Side-chain swaps in a minibinder against a DUF7674 domain-containing protein

The target was a DUF7674 domain-containing protein from Hyphomicrobiales, possibly a single domain of it. The site was a largely helical surface with an acidic loop, and the binder was a helical chain of 68 residues. All structures and outcomes were computed, and none was tested experimentally.

Target sequence: MVEPPITREDMFAPLLAADESFRPLWSAFLEEWADEAELPLYIALHALDEHIQEYLEAGRNEKLDAIFSVVERWHLHGDHYVRVAATVGLLEGLQNRLGAKPDKMAALERRLGPDCRRWWKRLNRFWQGDTDALSGLADRPSSP

Starting binder: MFGLNYTEVELAFVAARRGEDGDLSGFTEKELRLLARMMKKSGISPSLLKNKEDAEIIKELIEEVEKL

Each candidate was compared with the parent sequence, the best design up to that point. All swaps were in the binder.

The first candidate combined E10Y, R18N and K41F. Glu10 had hydrogen-bonded to target Tyr81 and the backbone of Leu41 and Tyr42, while Arg18 and Lys41 formed salt bridges with target Glu92 and Glu32, respectively. With these swaps, the target was predicted to find the binder a far looser partner. No reliable pose emerged, possibly because three polar anchors changed at once.

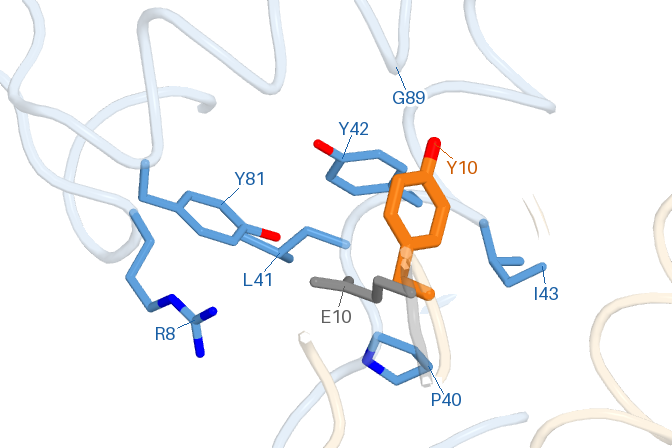
E10Y overlaid on the parent pose near target Leu41, Tyr42 and Tyr81, with the old side chain gray, the new one orange and target residues blue. Each close-up shows one of several predicted models, with close polar atoms joined by dashes; a bond that most other predictions lack is treated as absent in the text.

The next candidate paired R18N with K40L. Besides its salt bridge, Arg18 had rested on target Phe126 and Trp127; Lys40 made no lasting contact. Judged against the parent sequence, the pair conferred little change in predicted binding and was not kept. Asn18 hydrogen-bonded to target Glu92 and still reached Trp127, apparently an adequate substitute.

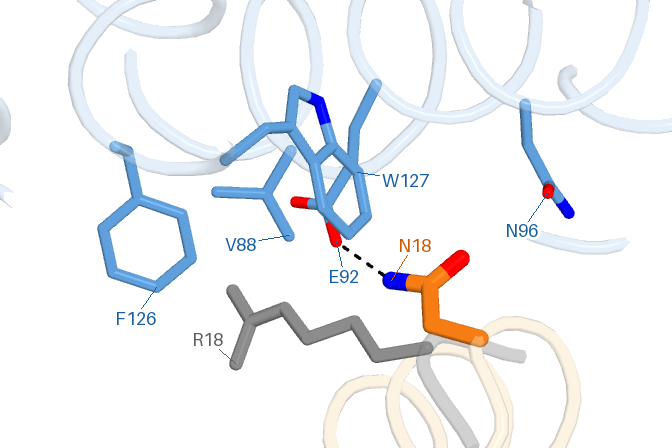
R18N near target Glu92, Phe126 and Trp127.

Y6W and F13S followed. Tyr6 had hydrogen-bonded to Glu36 and the Ala37 backbone in the target's acidic loop, and Phe13 lay against target Tyr42 and Ile43. The swaps were expected to weaken binding greatly. The binder could not be placed with confidence; losing either the tyrosine hydroxyl or the phenyl ring could have been responsible.

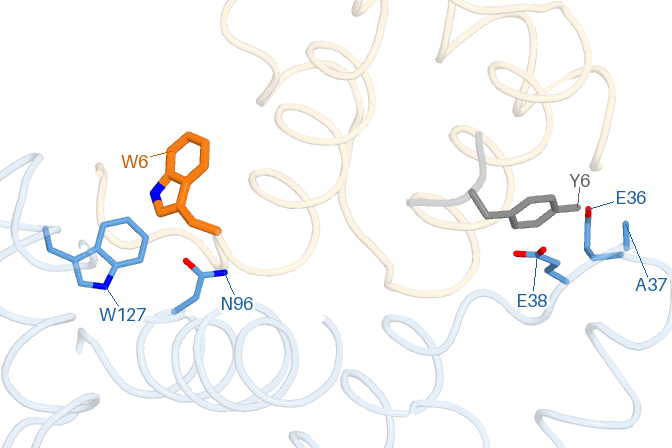
Y6W overlaid on the parent pose near target Glu36, Ala37 and Glu38.

Another candidate carried E10N, V14A and M38R. Beyond Glu10's hydrogen bonds, these positions had supplied packing: Val14 on target Tyr42 and Val88, and Met38 on target Trp33, Pro40 and Ile43. Here the swaps sharply lowered predicted binding. The pose was uncertain, though a shortened, neutral anchor and a charge in a hydrophobic patch were both plausible causes.

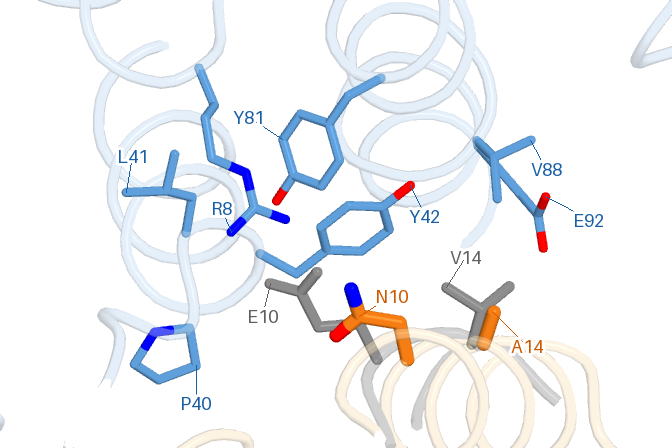
E10N and V14A overlaid on the parent pose near target Tyr42, Tyr81 and Val88.

Y6K, R18W and K41H replaced the residues that engaged the target's acidic loop, Glu92 and Glu32, respectively. The computed verdict was strongly destabilizing for binding. No dependable complex formed, so the swaps' effects could not be separated, and the starting binder remained the parent sequence.

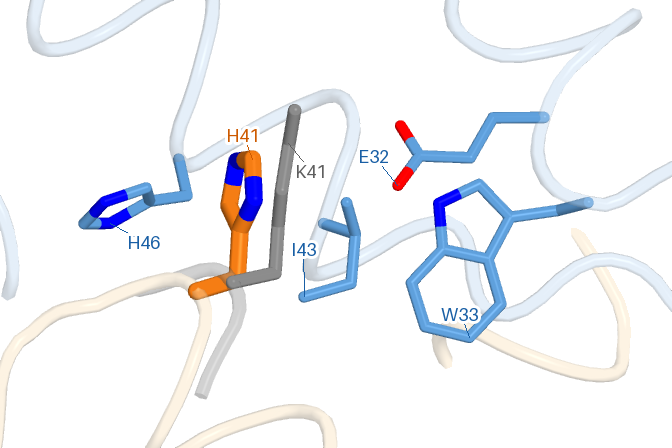
K41H overlaid on the parent pose near target Glu32, Trp33 and Ile43.

R18N was then combined with E20R. Arg18 had paired with target Glu92, whereas Glu20, in a binder loop, had no persistent contact. The target was predicted to find this candidate a far tighter partner, and it became the parent sequence. Arg20 took over the salt bridge to target Glu92 and the contact with Phe126, while Asn18 hydrogen-bonded to target Glu92 and Asn96. Since R18N had changed little alongside K40L, the charge reversal near an acidic target residue probably mattered most, although it was never tested alone.

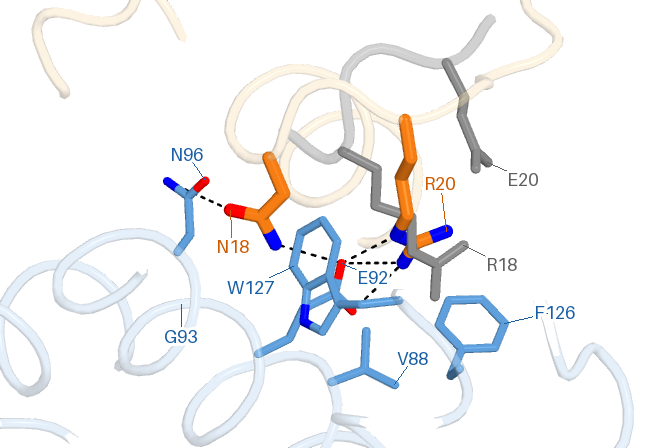
R18N and E20R near target Glu92, Asn96, Phe126 and Trp127.

The next swaps were T7Y, L34K and S42N. Thr7 had leaned on target Tyr81, Leu34 had grazed target Trp33 and Glu36, and Ser42 had brushed target Ile43 and His46. Relative to the parent sequence, they conferred greatly diminished predicted binding. The placement was unreliable, and the light original contacts did not explain so large a loss.

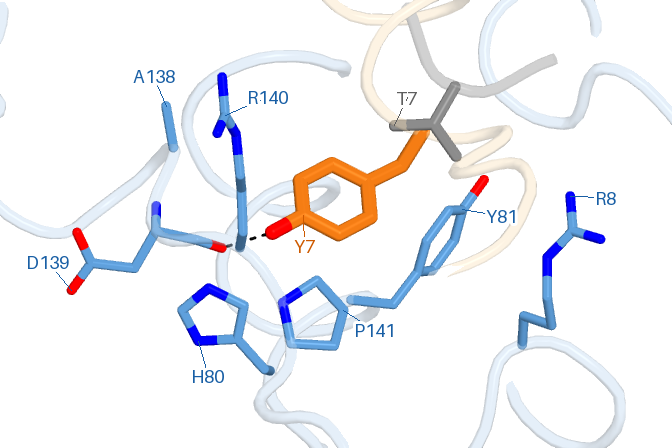
T7Y near target Arg8, His80 and Tyr81.

V14I, R20P and I44T came next. Val14 had sat on target Tyr42 and Val88, Arg20 on target Glu92 and Phe126, and Ile44 on target His46. This set was expected to weaken binding severely. No trustworthy pose was obtained; proline could not have kept the salt bridge and may also have distorted the binder loop.

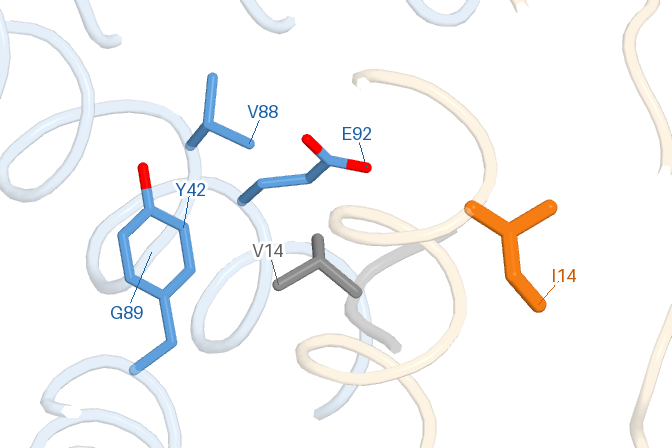
V14I overlaid on the parent pose near target Tyr42 and Val88.

L4M, E10D and V14E altered a slight contact with target Glu36, the hydrogen-bonding glutamate and the valine on target Tyr42 and Val88, respectively. Here predicted binding fell steeply. Asp10 kept part of the network, but Glu14 sat close to the like charge of target Glu92. The pose shifted and binder Tyr6 lost its hydrogen bonds to the acidic loop, perhaps through that repulsion or the shorter reach of aspartate.

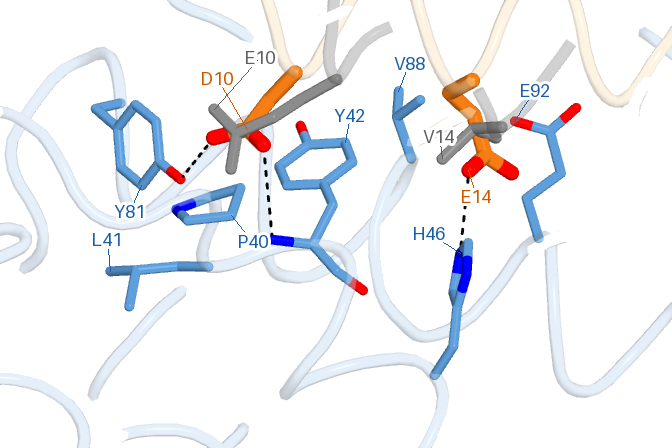
E10D and V14E near target Tyr42, Tyr81 and Glu92.

The following candidate carried F2S, L4I and V14A. Phe2 had no stable contact, Leu4 skimmed target Glu36, and Val14 touched target Tyr42 and Val88. The modelled verdict was stabilizing for binding, and all three swaps were carried forward. Ser2 and Ile4 only grazed the acidic loop, and Ala14 retained target Tyr42. Binder Arg17 exchanged a hydrogen bond to target His46 for bonds to the Val88 and Gly89 backbone. Alanine may have made room for this, but its effect was not isolated.

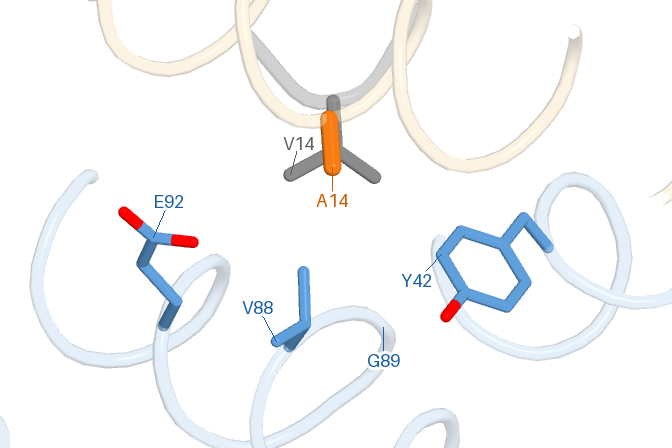
V14A near target Tyr42, Val88 and Gly89.

I4R, T7Y and A14M replaced residues touching target Glu36, Tyr81 and Tyr42, respectively. The target was predicted to find the result a much looser partner. Tyr7 hydrogen-bonded to target His80 and Met14 reached target Val88, but Arg4 found no regular partner and binder Tyr6 lost its hydrogen bonds to the loop. The added bulk may have pried that edge of the interface open.

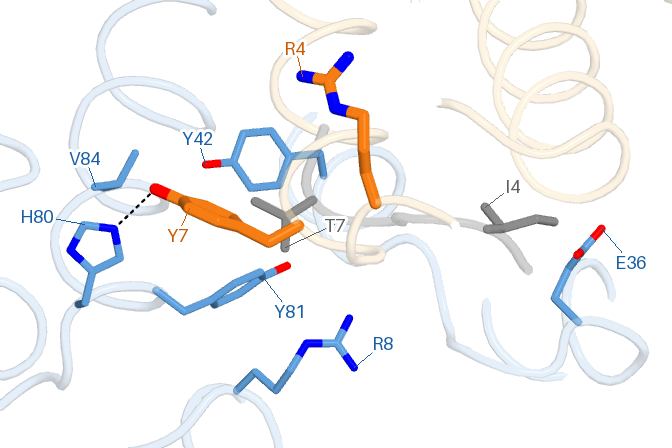
T7Y and I4R near target Glu36, His80 and Tyr81.

G22Y, S42A and D54Y were tried together. Only Ser42 had a steady contact, with target His46. Against the parent sequence, the swaps conferred improved predicted binding and were adopted. Ala42 kept that contact and neither tyrosine engaged the target, so the contacts did not explain the gain. Alanine's preference for helices may have helped.

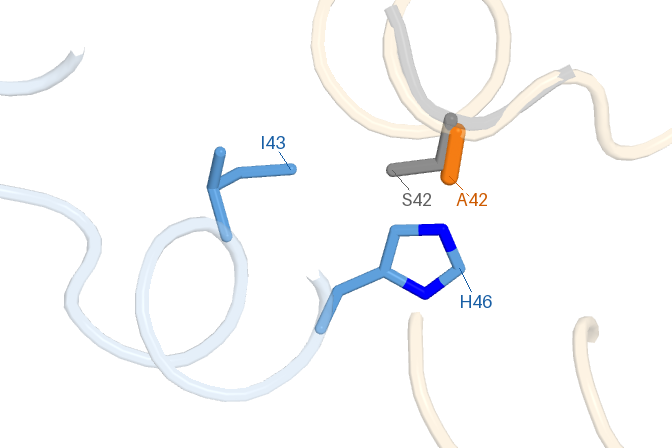
S42A near target Ile43 and His46.

The next set was T7E, E31D and M39L. Thr7 had rested on target Tyr81, while Glu31 and Met39 had no lasting contacts. It was expected to weaken binding. Glu7 kept target Tyr81 and added a hydrogen bond to His80, leaving the decline unexplained by the contacts.

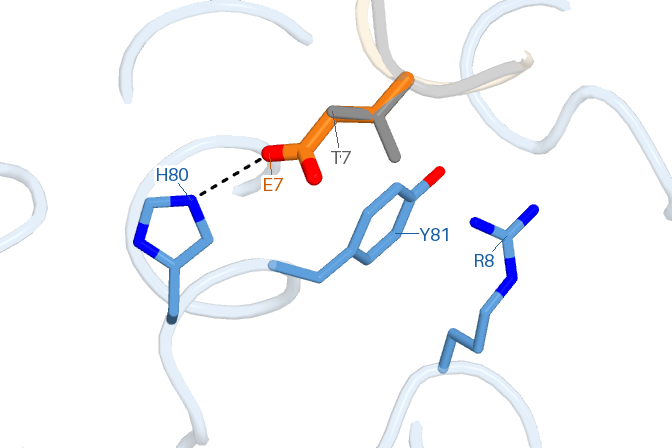
T7E near target His80 and Tyr81.

N18L and A42Q followed. Asn18 had hydrogen-bonded to the backbone of target Glu92 and touched Asn96 and Trp127; Ala42 lay on target His46. Here the swaps lowered predicted binding substantially. Leu18 packed on target Phe126 and Trp127, and Gln42 hydrogen-bonded to target His46, but binder Arg17 and Arg20 both lost their salt bridges to target Glu92. That loss likely outweighed the new contacts.

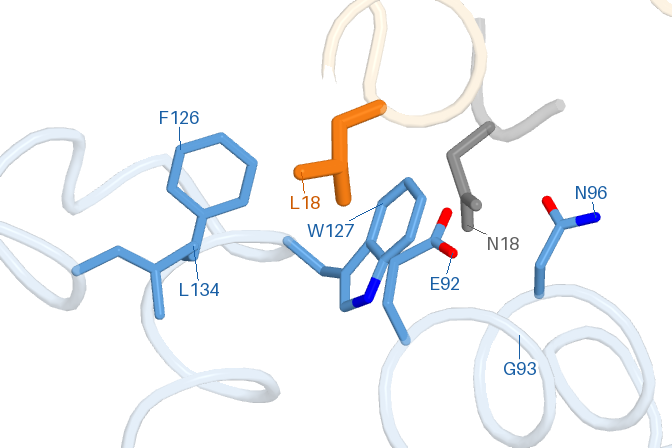
N18L near target Glu92, Asn96, Phe126 and Trp127.

L11F, A14N and K41S replaced a leucine skimming target Tyr42, Val84 and Val88, the alanine on target Tyr42, and the lysine paired with target Glu32. The computed verdict was roughly neutral for binding, and the parent sequence stayed. Phe11 packed on target Tyr42 and Val84, Asn14 hydrogen-bonded to target Glu92 and the Val88 backbone, and Ser41 to target Glu32. These gains may have offset the salt bridges lost at binder positions 17 and 41.

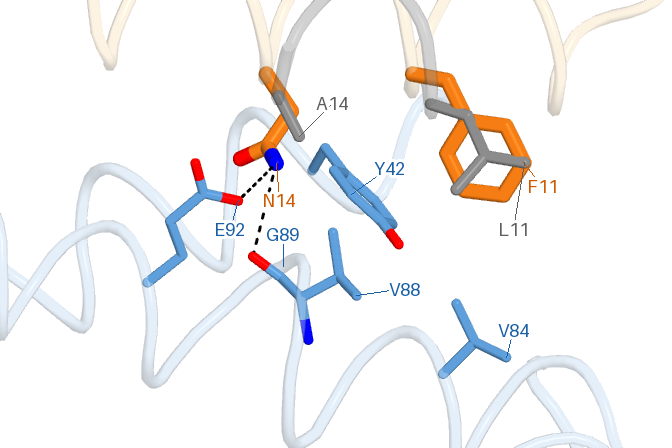
A14N and L11F near target Tyr42, Val84, Val88 and Glu92.

Y6H, R17L and N18D were also combined. Tyr6 had held the target's acidic loop, Arg17 had bound target Glu92 and the Val88 and Gly89 backbone, and Asn18 had bound the target Glu92 backbone. The target was predicted to find this candidate a looser partner. His6 hydrogen-bonded to target Glu38 instead, Leu17 merely touched target His46, and Asp18 approached target Glu92. Removing a positive charge and adding a negative one beside that glutamate was probably unfavorable.

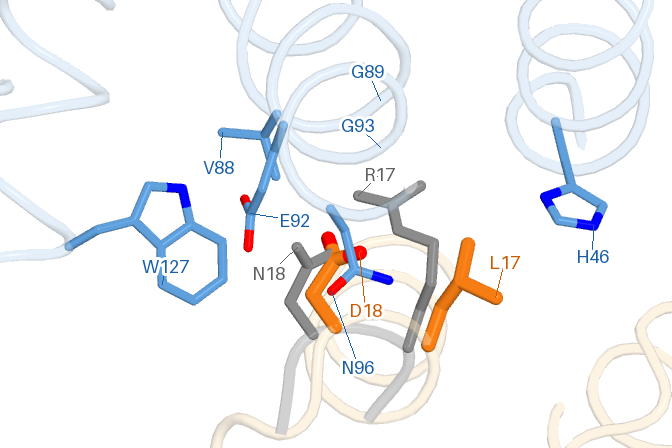
N18D and R17L near target His46, Val88, Gly89 and Glu92.

The best design overall carried F2S, L4I, V14A, R18N, E20R, G22Y, S42A and D54Y. Its interface was modelled with confidence, and its predicted binding was far better than that of the starting binder.

Final binder: MSGINYTEVELAFAAARNGRDYDLSGFTEKELRLLARMMKKAGISPSLLKNKEYAEIIKELIEEVEKL

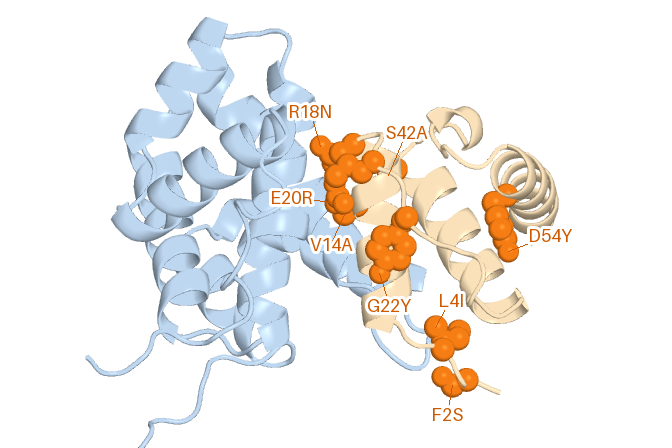
The final complex, with the target pale blue, the binder pale orange and side chains differing from the start as orange spheres.

The predictions favored a binder that met target Glu92 with arginines at positions 17 and 20 and a neutral, polar asparagine at 18. They favored keeping Glu10 against target Tyr81 and the Leu41 and Tyr42 backbone, and Tyr6 on the acidic loop. In the best model, binder Phe13 and Met38 covered the hydrophobic patch of target Trp33, Pro40, Tyr42 and Ile43, while binder Arg37 and Lys41 paired with the acids nearby, though serine at 41 was tolerated in one combination. Small side chains appeared to suit binder positions 7, 14 and 42, with asparagine also accommodated at 14. Because every swap came in a group, these preferences remained inferences, but the predictions argued against acids near target Glu92, bulky nonpolar residues at 14 or 18, and new contacts gained at the expense of the Tyr6 hydrogen bonds or the arginine salt bridges.